The target was TsaE, a bacterial protein involved in making the tRNA modification threonylcarbamoyladenosine. Its site consisted largely of loops, with contributions from helices and strands.

Target sequence: MSVRQELLLPDLAAMEAWGAQIAQNLRAGDVVALEGGLGAGKTTLARAIIRAMGHEGEVPSPSFAIIEVYDALPLPLVHADFYRLSHPAEAEELGLEDYRAGGVLLAEWPTHAGGFAHEAGCLSITLEFMEDGRRAIVEAGEDWLGRLPCL

Starting antibody Fv: VH: QVQLQQSGPRLVRPSQTLSLTCAISGDSITTSRKQWSWIRQSPSRGLEWLGRTDVGGTKENYYAVSVKSRITVNPDTSRNQFTLQLNSVTPEDTALYYCAREVITDSDSVVVDYWGQGTLVTVSS VL: QSALTQPASVSGSPGQSITISCTGTSSNIGFGEYVSWYQQHPDKAPKVLLYDVSKRASGVSSRFSGSKSGNTASLTISGLQAEDQADYHCSSIGPGSGLVFGGGTKLTVL

The predicted pose of the binder on its target:
């Protein structure tokens, strides 16, 4: 049974605080699947999570490289942007399973890679524009139950 | 060098469909992280984004709420061009119409880096 | 009305610096949305100056700079020149992932 919740993120500080909360509760094998249109805040949340996990320095968008690796973190992380994938099989050709092994996957445009919502460790987040900030629609796999205050 | 060349009629009667074409040279309409859009400009509303097609990415079209019920943006990959169709026009649709190339930046934002020459379309009986 | 508010006009003398503001809300500029700036001379299409708040497009003079604080983005033009006389538009992404433009600012160089 998946859990669906909504929360309001009125400003950037709220987004960054929520990213830190997610980061504190990540485990190896998890996926954070980020959905939403351009400008909805997917990359902003991804950067907040990566920085909260202990990364210092630039967090380049993986839009050109498709995959950016953060294997020096205490919990290794891969940040992927699947925007330009035409078929899910291209993610297999990139070796996605090797990259994500033993760590966390942050995936932007996850449906282009075939989606991850079926995985018990997947936290699916859809970001939507609001008049005052953003709305996050969260659908959590079984392994996330009890990990976040609102789940 | 990327160039966007517009064509289409400059006078359209009310209730008809406004139709404009943008031909792309120096780039492909299928290029990843490039999106193809229509933007219009009038003295009363300034620059107004109308919609886009994203052939090289999501393969979906996106439209401004203000025109969503009346607009279609159609890519034609074989001719490397895209069209604007705006149905049921009124005099309020009189404007200078631009086609444009949008670039999705590293920050997941959008910038217009090439504009067509513009077509002044008058909607009048 | 535009969700991004610009002053209708600004003016300056050659050699001076001027700043054009673009004020949004907590749901766009204040939420961290990036701003682009366009220059438009009379009877010409707009031309990109800046994107991602402060990055200059290819070939754009370092006299043009950008910044953002709170809900407001700013374009600063230093060492004003006669050819800087033009309309200036800001933009950001808005609802439906479309572009939103400010109302435009006419810069007059006196």

Nothing here was measured: the structures were predicted, and every binding outcome was inferred from them. Numbering is sequential along each chain; antibody residues are marked heavy or light, and unmarked residues belong to the target. Initially, the heavy chain gathered around L38, S63, Y83 and W109, while the light chain reached from L38 and G39 to M15 and R134. This Fv served as the current lead until a variant scored above it.

The first design combined heavy G57D and heavy S107N, at positions that only grazed Y83 and R47, respectively. It scored level with the current lead and was not kept. The aspartate rested against Y83 and the asparagine hydrogen-bonded to R47, but losses at S63, W109 and G39 may have offset these gains.

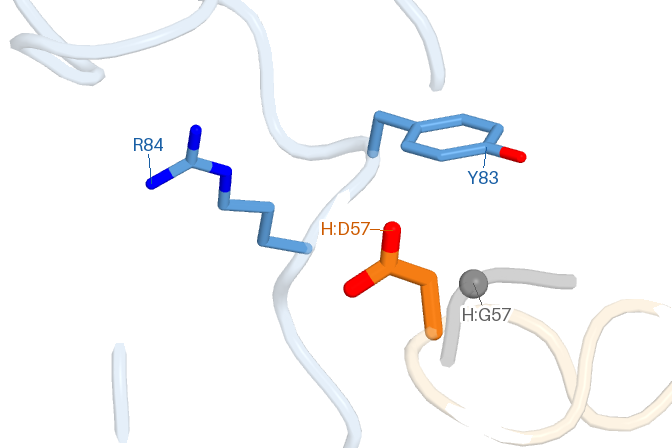
Heavy G57D beside Y83 and R84, with the old side chain gray, the new one orange and target residues blue. Throughout, dashed lines are the polar contacts of just the one model drawn; some don't hold up in repeat predictions, and the text doesn't count them.

Heavy R33G removed an arginine that hydrogen-bonded to S63 and touched Y83, while heavy I104R replaced an isoleucine lying against L38 and Y83. Predicted affinity rose, and this design became the current lead. The glycine made little contact, but the new arginine retained the isoleucine's partners and formed a salt bridge with D81. A long aliphatic stem ending in a positive charge plausibly suited this mixed surface, although neither substitution was tested alone.

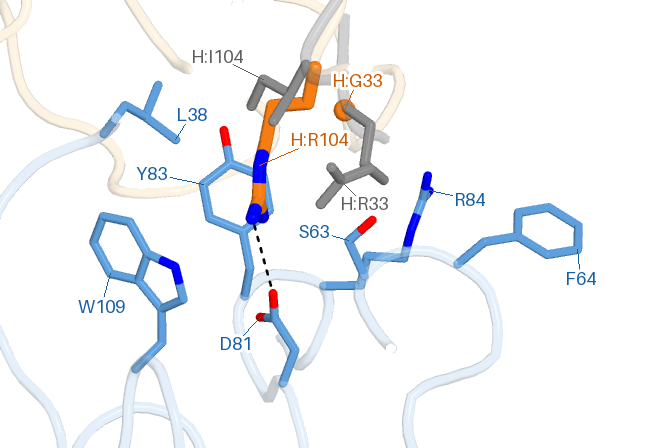
Heavy I104R and heavy R33G with L38, S63, D81 and Y83.

Next, heavy G33M replaced that glycine, at the fringe of Y83 and R84, and heavy T58H replaced a threonine touching Y83 and W109. The model drew little distinction, so the current lead stood. Methionine spread over S63, F64, Y83 and R84, and histidine added a hydrogen bond to H112. The contacts did not explain why no benefit followed.

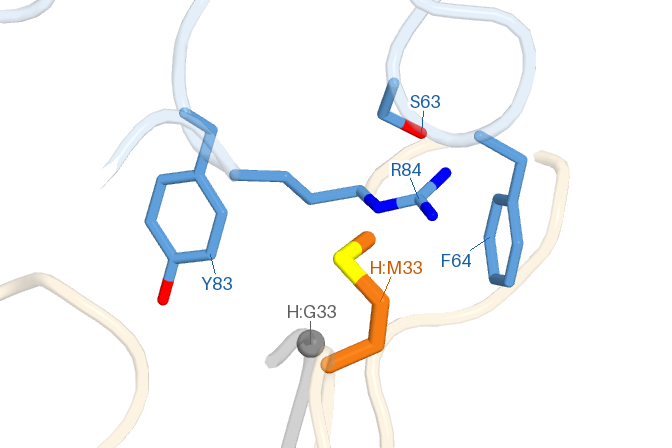
Heavy G33M with S63, F64, Y83 and R84.

Heavy S107D and light S26T altered two loosely engaged serines, the former near R47 and the latter near P10, D132 and G133. The design outperformed the current lead in silico, and both substitutions were carried forward. Aspartate paired with the charge of R47 and touched T43, while threonine hydrogen-bonded to D132. Either may have helped, despite the loss of hydrogen bonds from light S27.

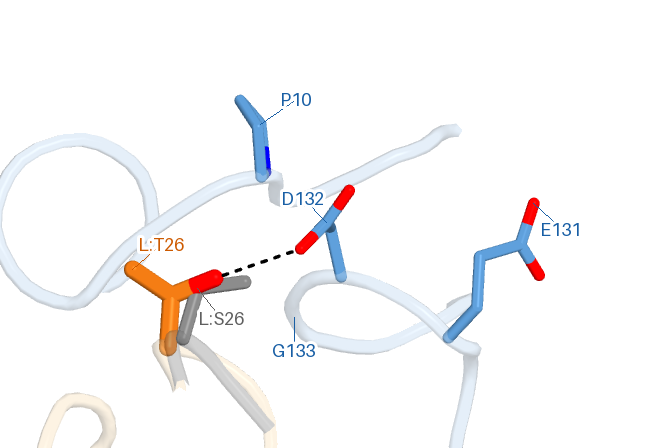
Light S26T near P10, E131, D132 and G133.

Light G96N changed a glycine that brushed F129, and light S97L changed a serine that lay against L38 and hydrogen-bonded to its backbone. Predicted affinity fell sharply. Asparagine found no lasting partner, and leucine met G37 and F129 instead of L38. Losing the serine hydroxyl was a likely cost, though the loop may also have needed glycine's flexibility.

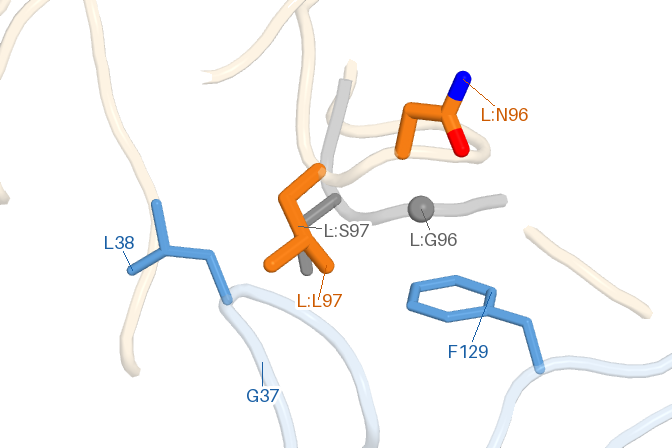
Light S97L and light G96N beside G37, L38 and F129.

Light S97K replaced the same serine, together with heavy D108Q. That aspartate had formed a salt bridge with K42, hydrogen-bonded to G39 and W109 and touched L38, although it lay near the acidic D81 and E108. The design was expected to be a much weaker binder than the current lead. Glutamine contacted G39, G41 and T44, lysine touched G37, and heavy D107 lost its salt bridge. The missing links to K42 and the L38 backbone could each have contributed.

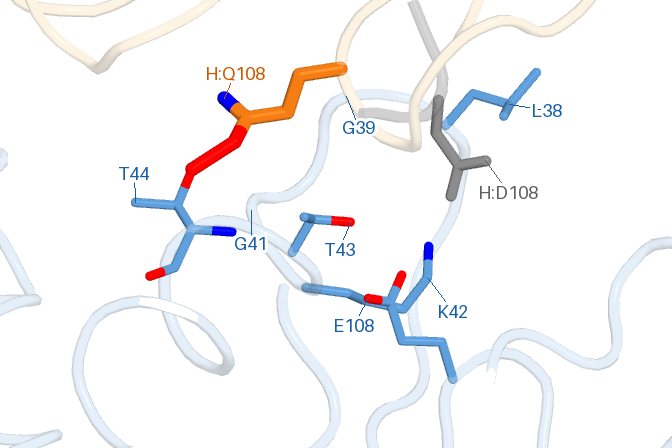
Heavy D108Q among G39, G41, K42, T44 and E108.

Heavy D107L removed the aspartate contacting T43 and R47, and light P95L replaced a proline at the edge of F129. Predicted affinity held roughly steady, and neither was retained. The heavy-chain leucine scarcely reached the target, whereas the light-chain leucine lay along F129, M130 and E131. Either this packing compensated, or the salt bridge to R47 mattered little.

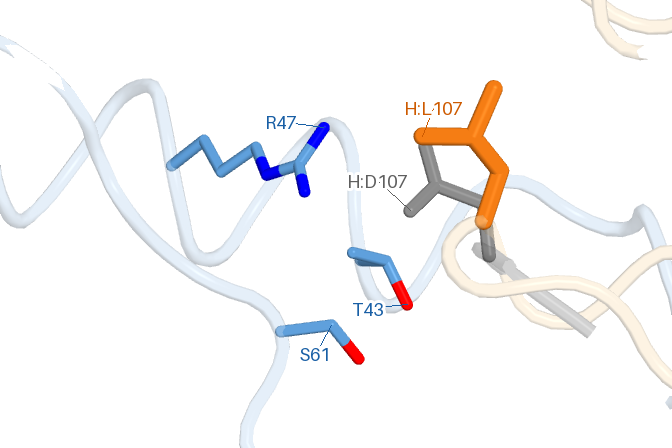
Heavy D107L near T43, R47 and S61.

Heavy G57P, at a glycine skimming Y83 and H112, was paired with heavy R104I, which reverted the arginine bridging to D81. This design scored far below the current lead. Proline touched S86, and isoleucine still met L38 and Y83 but offered D81 no counter-charge. That suggested packing alone was insufficient here, although proline might also have strained its loop.

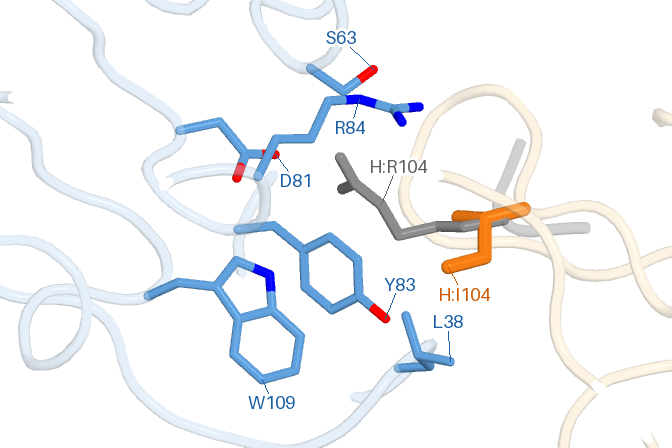
Heavy R104I with L38, D81, Y83 and R84.

Heavy Q35L replaced a glutamine hydrogen-bonded to Y83, and light G98A replaced a glycine without persistent target contact. By the model, the design was more likely to bind, and it became the current lead. Leucine only brushed L38 and Y83, and alanine stayed unengaged, so direct contacts did not explain the gain. The loops may have settled differently, since light T26, light Y34 and light P95 gained contacts with G133, G39 and F129, respectively.

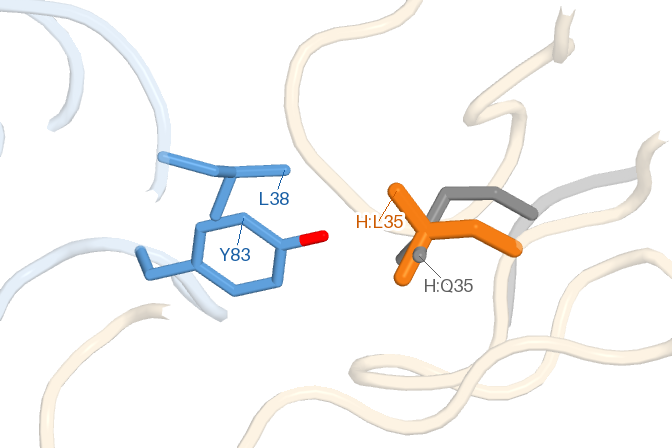
Heavy Q35L beside L38 and Y83.

Heavy T58Q and heavy D106W changed residues resting on W109 and S61, respectively. The pair underperformed the current lead in silico. Glutamine preserved the W109 contact, while tryptophan covered P60 and S61 and hydrogen-bonded through its own backbone to R47. These contacts gave no clear reason for the decline.

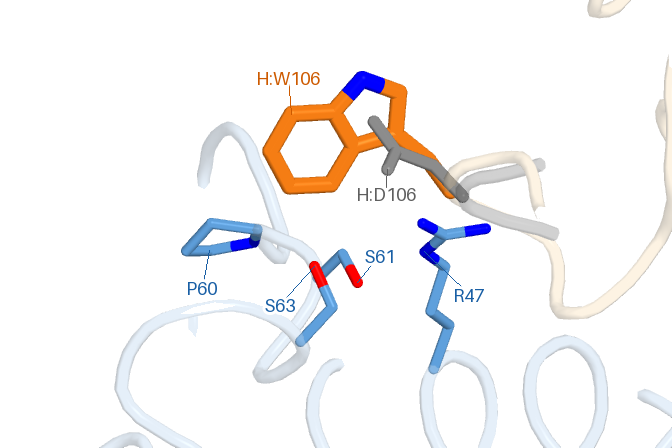
Heavy D106W with R47, P60, S61 and S63.

Heavy D54L removed a hydrogen-bond partner of Y83, and light F31D removed a ring seated against D11, M15, G133 and R134. Predicted affinity fell. Leucine hardly met Y83, aspartate touched only L12, and light T26 lost hydrogen bonds to D132 and G133. A small charged group was probably a poor stand-in for the ring, though the lost bond to Y83 may have shared the blame.

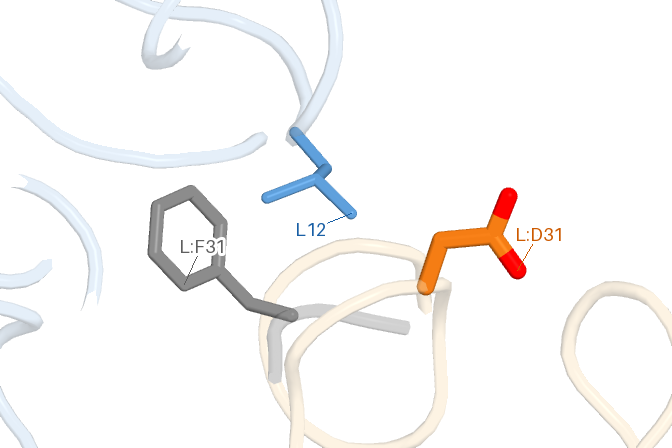
Light F31D near L12, with the old binder superimposed on the new pose.

Light F31Y added a hydroxyl to the same ring, while heavy R104W replaced the arginine contacting L38, Y83 and D81. The model judged this design far less likely to bind than the current lead. Tyrosine kept the ring's contacts and hydrogen-bonded to the backbones of L9 and D11. Tryptophan lay against L38, S63, Y83 and W109, but the D81 salt bridge vanished, as did the bonds from heavy D108 to K42 and G39. Tryptophan was thus the likelier cause, though its effect was not isolated.

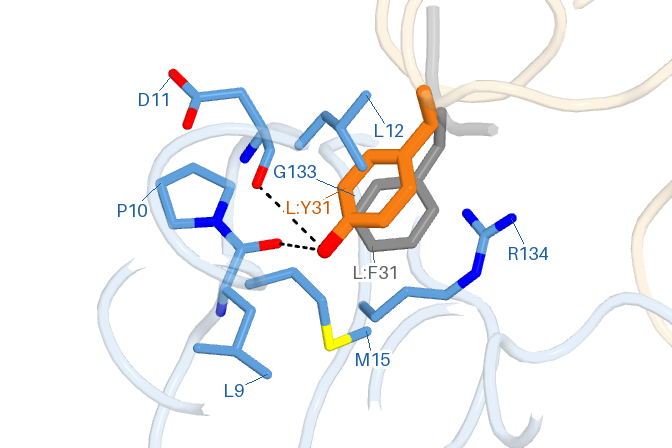
Light F31Y among L9, D11, M15, G133 and R134.

Heavy S32G and heavy G33N changed neighbors that faintly touched Y83 and, for the serine, R84. The design scored about the same as the current lead and was set aside. Glycine remained marginal, while asparagine hydrogen-bonded to the S63 backbone and leaned on R84. As with methionine earlier, added contact at heavy position 33 appeared to count for little.

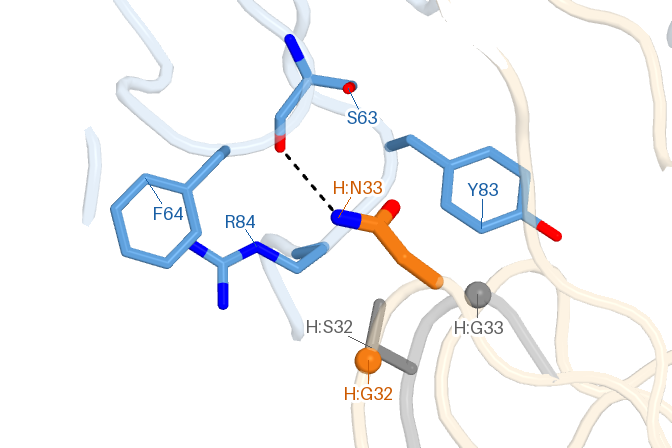
Heavy G33N and heavy S32G near S63, F64, Y83 and R84.

Heavy R104G removed the side chain spanning L38, Y83 and D81, and light S27E replaced a serine hydrogen-bonded to M130 and R134. The result was expected to be a weaker binder than the current lead. Glycine made no stable contact, while glutamate kept the backbone bond to R134 and rested on M130 and E131. The decline fitted the other replacements of this arginine, although glutamate's share was unknown.

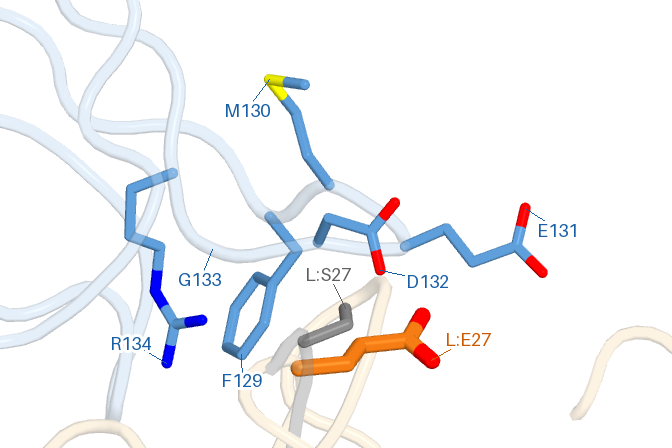
Light S27E beside M130, E131, D132 and R134.

The best design overall was therefore the ninth, which scored far above the start and had a confidently predicted interface. It carried heavy R33G, heavy Q35L, heavy I104R, heavy S107D, light S26T and light G98A.

Its sequence: VH: QVQLQQSGPRLVRPSQTLSLTCAISGDSITTSGKLWSWIRQSPSRGLEWLGRTDVGGTKENYYAVSVKSRITVNPDTSRNQFTLQLNSVTPEDTALYYCAREVRTDDDSVVVDYWGQGTLVTVSS VL: QSALTQPASVSGSPGQSITISCTGTTSNIGFGEYVSWYQQHPDKAPKVLLYDVSKRASGVSSRFSGSKSGNTASLTISGLQAEDQADYHCSSIGPGSALVFGGGTKLTVL

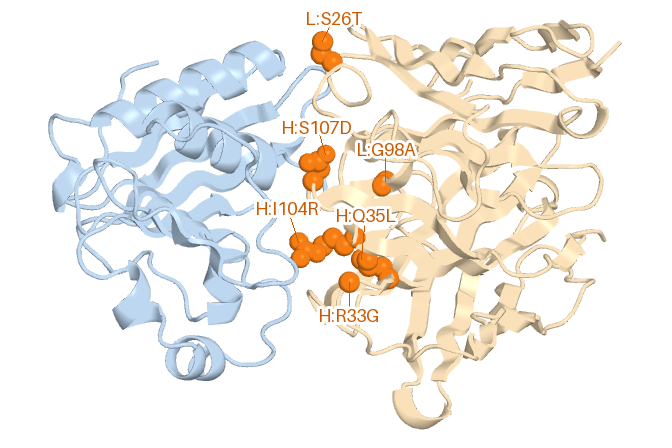
The final complex, with the target pale blue, the binder pale orange and side chains differing from the start as orange spheres.

Although paired substitutions left individual contributions uncertain, the predictions favored complementary charges set around packing on L38 and Y83. Arginine at heavy 104, facing D81, had the most consistent support, as every design replacing it lost predicted affinity. Also favored were aspartate at heavy 108 for K42 and a small hydroxyl side chain at light 97 for the L38 backbone. More tentatively, the model preferred an aromatic ring at light 31, a hydrogen-bond acceptor at heavy 54, threonine at light 26, and leucine at heavy 35 together with alanine at light 98. Heavy positions 33 and 107 tolerated varied side chains. The predictions argued against neutralizing the partners of D81 and K42, enlarging light 97, or adding bulk merely to gain contact.